# Substitutions in a minibinder against a HEPN domain protein

The target was a HEPN domain-containing protein from Spirosomataceae.

Target sequence: MEDQSENYKEEEIAYRVVRAAETLREAKALIAIEGWNGSANRLYYAAYYMVVALMIREGIKISSHDGAKHMLGLHFVETGRLDVRYSKIYGHLFNARQSGDYGTFIQYTPERILPLLEETEEFIAAIEQLLTN

Starting binder sequence: QRDDDDDDEFELFLLLLQSAIRHVREAQRRRRAGDDTTDDDDLEDVRELLQIAIEVWQKAERRRARRHQ

Predicted structure:
């Protein structure tokens, strides 16, 4: 007997993890050409794809960026499964992706982006550990 | 053989376009399977990614213009 539903779930998780790695590479390439705001966007999406992978693994349904942030807090941070530091990192990234609405555009600098890249890599590693138990 | 050191933005542009294509294909696959749980977010990512790709191309255009002054 083969578990087709389990194999599909593993493939969906693996795709998101691969996509996160690709998106992180995009962020680094943008940094190398001084594309600061674009890199902030890609850093958020790299973290977002890891959160989606985790939610798929846990069977938690999400349908929006706000939902992903909320469910990460509710199911992982409030339960002690993920240190609150990572919730703060995700919050920074969540805000960094935000494109201008009524002129709320934030101009990023290397002084802001380089520490954010380090935080993003820490966040991804933390989620990877949860995924591999 | 041709060697153009200004290809970094062009290669990045291509990378971003390829990523957008993969993302659209995945969104279509999920929609056909009846899984629409992230549809709006998928479309937003593609749009934002394409905007970044355009900015990368424009950056390359400005660099080329400066070299011809």
């Amino acid at each position: 007997m083969e578990d087709q539903s389990e194999n599909y779930k593993e493939e969906e998780i693996a795709y998101r993890v691969v996509r996160a790695a690709e998106t992180l590479r995009e962020a680094k390439a943008l940094i190398a050409i001084e594309g600061w705001n674009g890199s902030a966007n890609r850093l958020y999406y790299a973290a977002y794809y890891m959160v989606v992978a985790l939610m798929i693994r846990e069977g938690i349904k999400i349908s929006s960026h706000d939902g992903a942030k909320h469910m990460l807090g509710l199911h992982f941070v409030e339960t002690g499964r993920l240190d609150v530091r990572y919730s703060k990192i995700y919050g920074h990234l969540f805000n960094a992706r935000q494109s201008g609405d009524y002129g709320t555009f934030i101009q990023y600098t290397p002084e802001r982006i380089l520490p954010l890249l380090e935080e993003t890599e820490e966040f991804i590693a933390a989620i990877e550990q949860l995924l591999t138990n | 053989q041709r060697d153009d050191d200004d290809d970094d933005e062009f290669e990045l542009f291509l990378l971003l376009l390829q990523s957008a294509i993969r993302h659209v294909r995945e969104a279509q696959r999920r929609r056909r399977a009846g899984d629409d749980t992230t549809d709006d977010d998928d479309l937003e990512d593609v749009r934002e990614l394409l905007q970044i790709a355009i900015e990368v191309w424009q950056k390359a255009e400005r660099r080329r213009a400066r070299r011809h002054q």

All structures and binding effects described here were predicted by computation, and none was measured.

1. The mutant R22->E/T37->R/L49->W was strongly disfavored by the calculation. Binder position 22, in the first helix, lost its salt bridge to target E22, while the new loop arginine found no partner. In the second helix, L49 had rested against target R42, and tryptophan reached R19 and E26 as well. Charge reversal or crowding may have been responsible, and the starting design was retained.

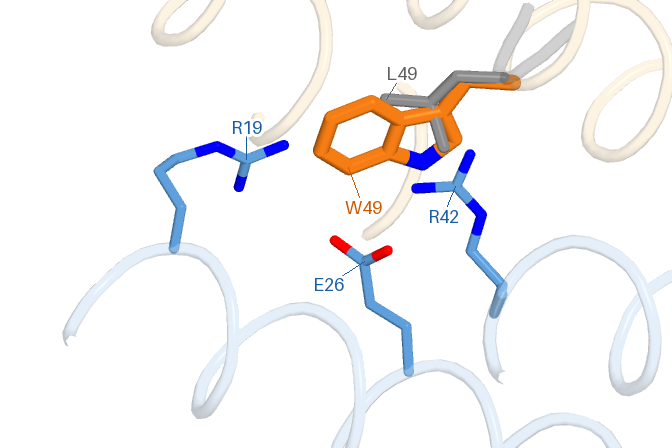
L49->W beside target R19, E26 and R42, with the old side chain gray, the new one orange and target residues blue. Throughout, dashed lines are the polar contacts of just the one model drawn; the discussion ignores those that don't recur across predictions.

2. Predicted affinity increased with Q1->G/D45->E. The binder's first residue made no lasting contact in either form. In the second helix, E45 preserved the salt bridge to target R42, the contact with Y45 and the hydrogen bond to Y49, and added packing against Y49. The extra methylene probably let the acid fit this arginine and tyrosine patch better. This became the best design so far.

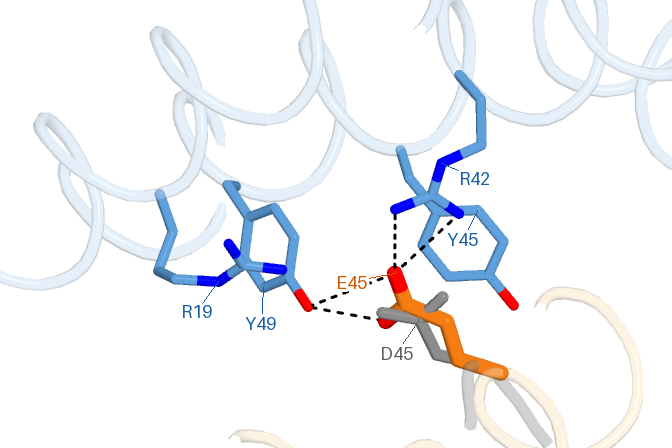
D45->E with target R19, R42, Y45 and Y49.

3. E9->Q/D42->F was predicted to be tolerated, without benefit, and was not kept. Glutamine lay against target I33 just as glutamate had, suggesting that this contact needed no charge. Neither residue at binder position 42 engaged the target.

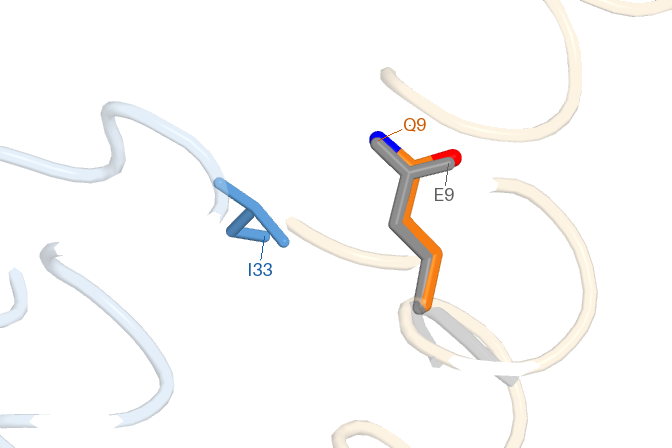
E9->Q next to target I33.

4. The calculation was indifferent to T37->D/D42->F, and neither substitution was adopted. The binder's loop threonine had only grazed target S63, and aspartate made no steady contact. The phenylalanine merely brushed target R16. Both positions appeared peripheral.

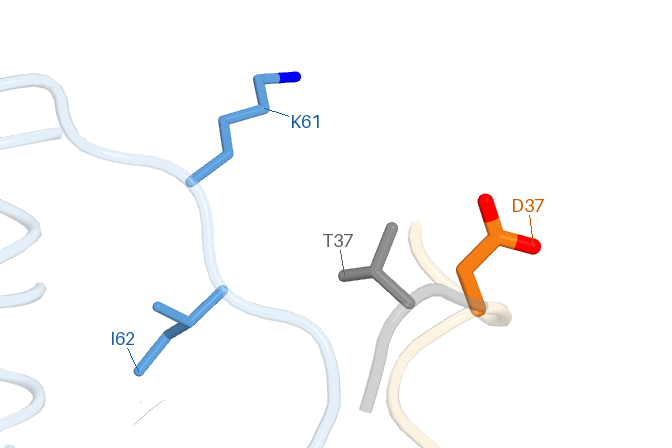
T37->D with target K61 and I62.

5. R22->W/L49->I left predicted affinity about level, so the best design so far stood. Tryptophan traded the salt bridge with target E22 for packing against Y15 and R19, and ended a like-charge approach to R19, changes that may have balanced. Isoleucine met target R42 as leucine had. The salt bridge thus seemed replaceable.

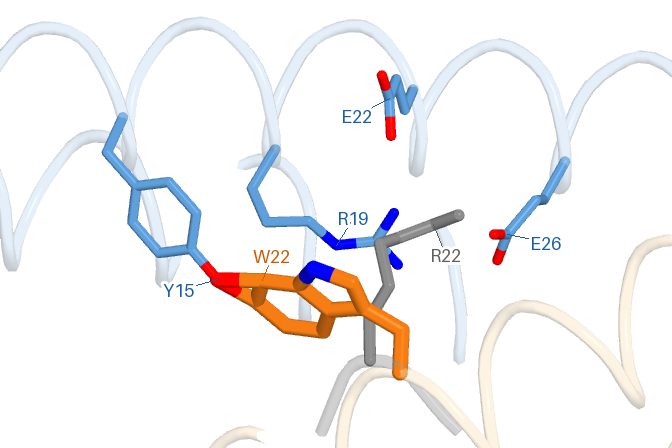
R22->W among target Y15, R19, E22 and E26.

6. The mutant L12->T/H23->V/D40->R was expected to be a stronger binder and became the best design so far. In the first helix, threonine kept leucine's contacts with target A29, L30 and I33, while binder L16 shifted from target E26 to the more compatible L30. Valine gave up histidine's hydrogen bonds to target R19 and Y49, and position 40 remained unengaged. The contacts did not clearly explain the gain or single out one substitution.

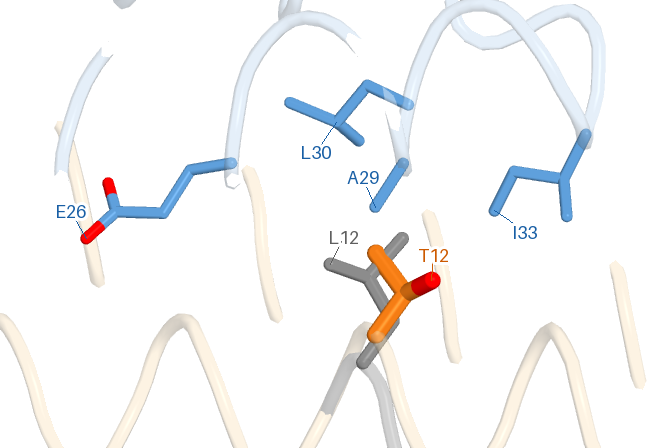
L12->T with target E26, A29, L30 and I33.

7. R47->Q/E48->D made little difference to predicted binding and was set aside. Binder position 47 had no steady partner before or after. At neighboring position 48 in the second helix, the shorter acid lost the salt bridge to target R97 but still hydrogen-bonded to N41 and Y45, which perhaps sufficed.

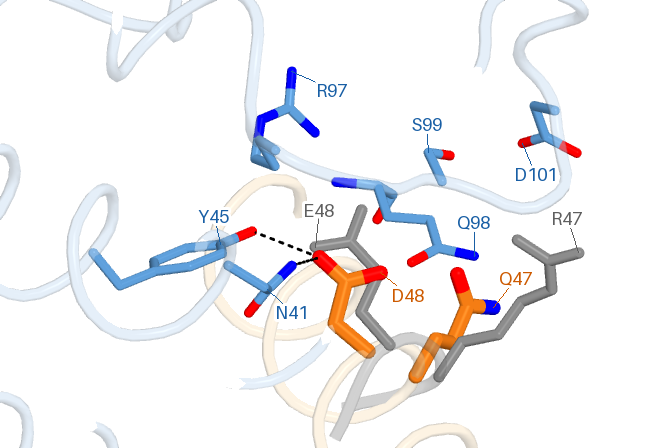
E48->D and R47->Q with target N41, Y45, R97 and D101.

8. E26->R/E44->L/E48->P was predicted to diminish binding sharply and was rejected. In the first helix, arginine at 26 gained a salt bridge to target E12 but now faced R16, the glutamate's former partner, with like charge. Both second-helix salt bridges to target R97 vanished, along with the hydrogen bonds to N41 and Y45. Proline, lacking a backbone amide hydrogen, may also have disturbed the helix, and binder E45 lost its bridge to target R42.

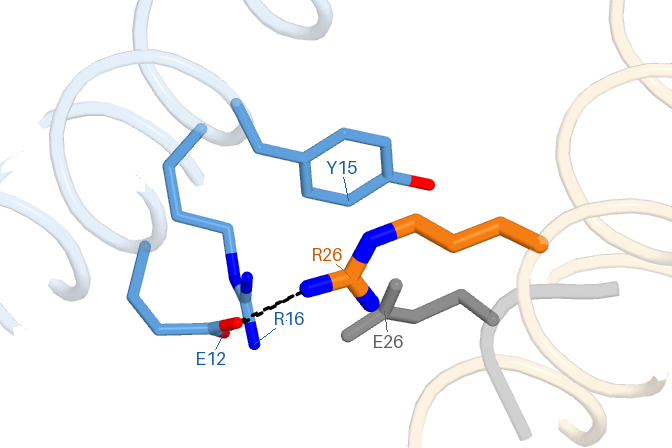
E26->R with target E12, Y15 and R16.

9. Predicted affinity decreased with R30->E/I52->H/K59->R, which was dropped despite new polar contacts. Binder E30 turned a repulsion from target R16 into a salt bridge, and R59 hydrogen-bonded to the target backbone at I33 and E34. Histidine at 52, in the second helix, bonded to target D101 but abandoned isoleucine's contact with L30. That nonpolar loss, or binder E48 nearing target D101, may have outweighed the gains.

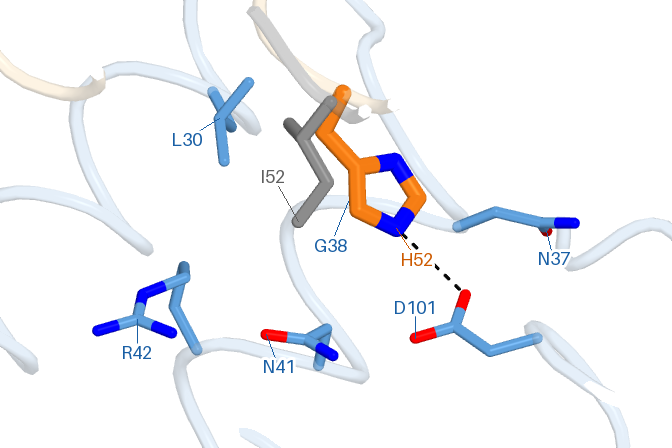
I52->H with target L30, N37, G38, N41, R42 and D101.

10. The mutant E26->W/E45->S was expected to be a much weaker binder and was discarded. Tryptophan lay against target E12 and Y15 but forfeited the salt bridge to R16. Serine still hydrogen-bonded to target Y49, yet lost both the packing against that ring and the bridge to R42. Removing two acids from beside target arginines was the likely cost.

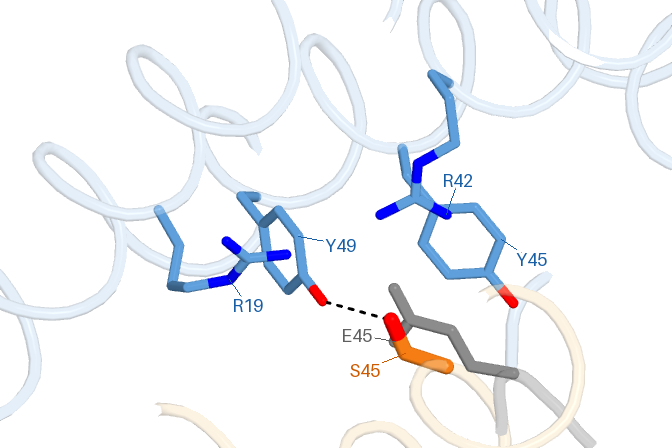
E45->S with target R19, R42, Y45 and Y49.

11. L16->R/E45->L/E48->K was predicted to be severely damaging and was not retained. The complex could not be modelled reliably, leaving the new contacts unknown. The substitutions put a charge where leucine had met target L30, removed the acid paired with R42 and reversed the charge facing R97, any of which could have contributed.

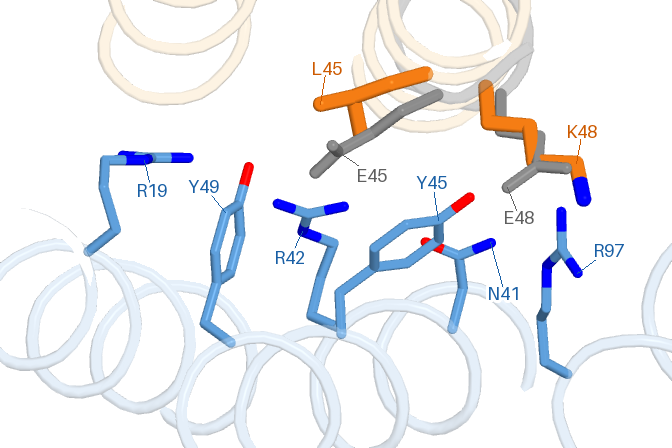
E48->K and E45->L laid onto the earlier design's pose, with target N41, R42, Y45, Y49 and R97.

12. With E9->D/E48->D, predicted affinity was essentially unchanged, as was the best design so far. Aspartate at 9 scarcely reached target I33. Aspartate at 48 kept the hydrogen bond to target N41 but lost the links to Y45 and R97. A new salt bridge from binder E45 to target R19 may have compensated.

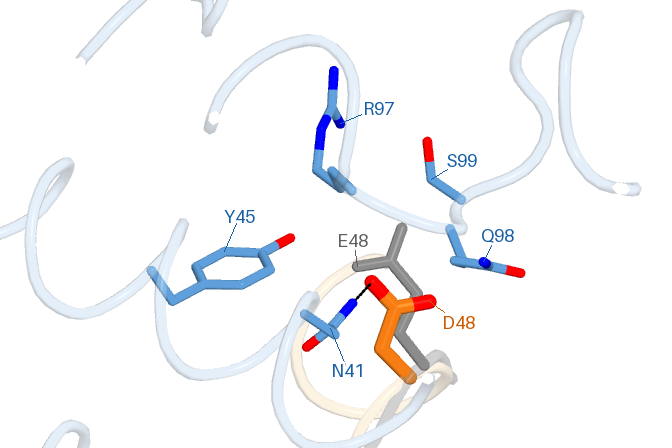
E48->D with target N41, Y45 and R97.

13. The calculation heavily disfavored E45->L/K59->M, and the pair was abandoned. Leucine still touched target Y45 but could neither pair with R42 nor hydrogen-bond to Y49. Methionine settled against target G35, whereas lysine had only skimmed I33 and E34. Since that lysine had done so little, the missing carboxylate was the likelier cause.

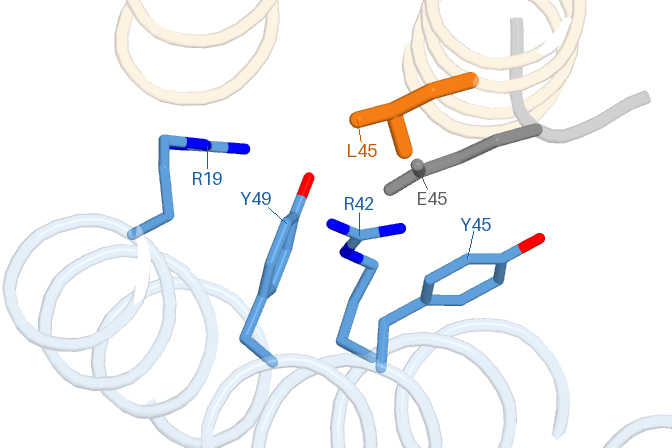
E45->L with target R19, R42, Y45 and Y49.

14. Predicted affinity fell steeply for E44->R/E45->S/E48->R, which was also rejected. No dependable binding arrangement emerged. The three second-helix glutamates had paired with target R42 and R97, so removing them and introducing two arginines plausibly turned attraction into repulsion.

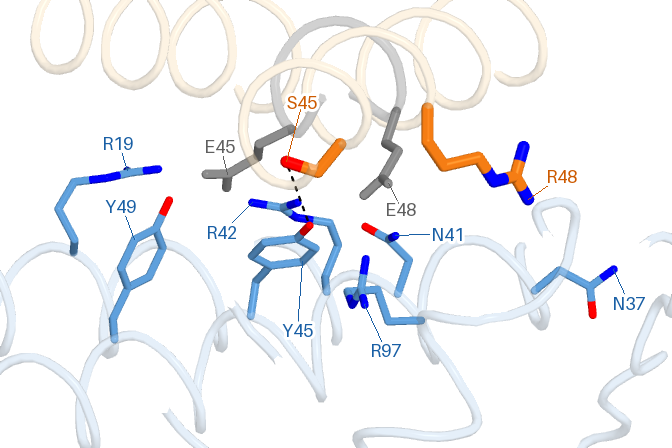
E45->S and E48->R with target N41, R42, Y45, Y49 and R97.

15. D8->K/S19->A was predicted to boost binding and became the best design so far. Both substitutions lay in the first helix. Position 8 only brushed target I33 in either form. Alanine surrendered serine's hydrogen bonds to target R19, E26 and R42, while binder E48 gained packing against target Y45 and binder R22 no longer crowded target R19. Alanine's preference for helices may have helped, but the contacts left the gain largely unexplained.

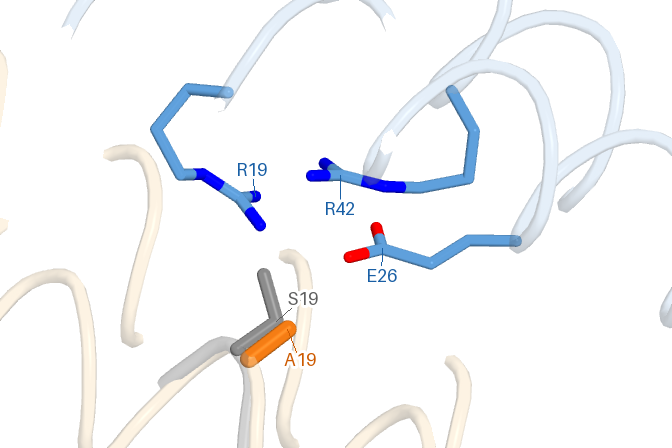
S19->A with target R19, E26 and R42.

16. The mutant E26->R/E44->D/E45->L was expected to bind far more weakly and was not kept. Its placement on the target was too uncertain to assign contacts. Before substitution, binder E26 had rested on target Y15, E44 had paired with R97, and E45 had bridged both R19 and R42. Losing that double bridge was a plausible cause, though it was not isolated.

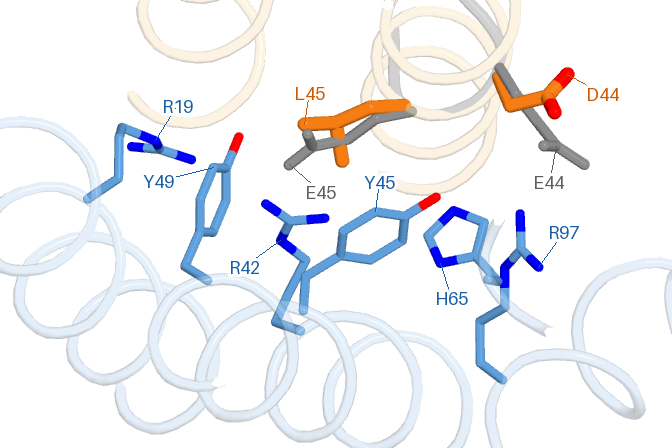
E45->L and E44->D laid onto the earlier design's pose, with target R19, R42, Y45, Y49 and R97.

The best design overall was mutant 15, carrying Q1->G/D8->K/L12->T/S19->A/H23->V/D40->R/D45->E. Its interface was modelled with confidence, and its predicted affinity was far above that of the starting design.

Final binder sequence: GRDDDDDKEFETFLLLLQAAIRVVREAQRRRRAGDDTTDRDDLEEVRELLQIAIEVWQKAERRRARRHQ

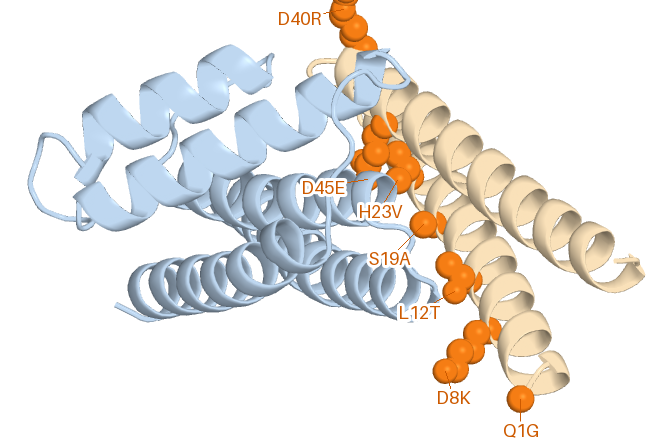
The final complex, with the target pale blue, the binder pale orange and side chains that differ from the start as orange spheres.

The predictions favored an acidic face on the binder's second helix. Glutamate at 45 appeared central, pairing with target R19 and R42 and fitting against Y45 and Y49. Position 48 suited either acid, hydrogen-bonded to target N41, and E44 paired with target R97. Beside this polar patch, binder T12, L16, I52 and V56 covered target A29, L30 and I33, where uncharged, largely aliphatic side chains seemed appropriate. Position 49 accepted leucine or isoleucine against target R42. In the first helix, binder E26 lay on target Y15, R29 and R30 paired with target E12, and small or nonpolar residues served at 19 and 23.

The predictions argued against removing or reversing the acids at 26, 44, 45 and 48, and more tentatively against an acid at 22, tryptophan at 49 or histidine at 52. These substitutions were always made alongside others, so their individual costs remained uncertain.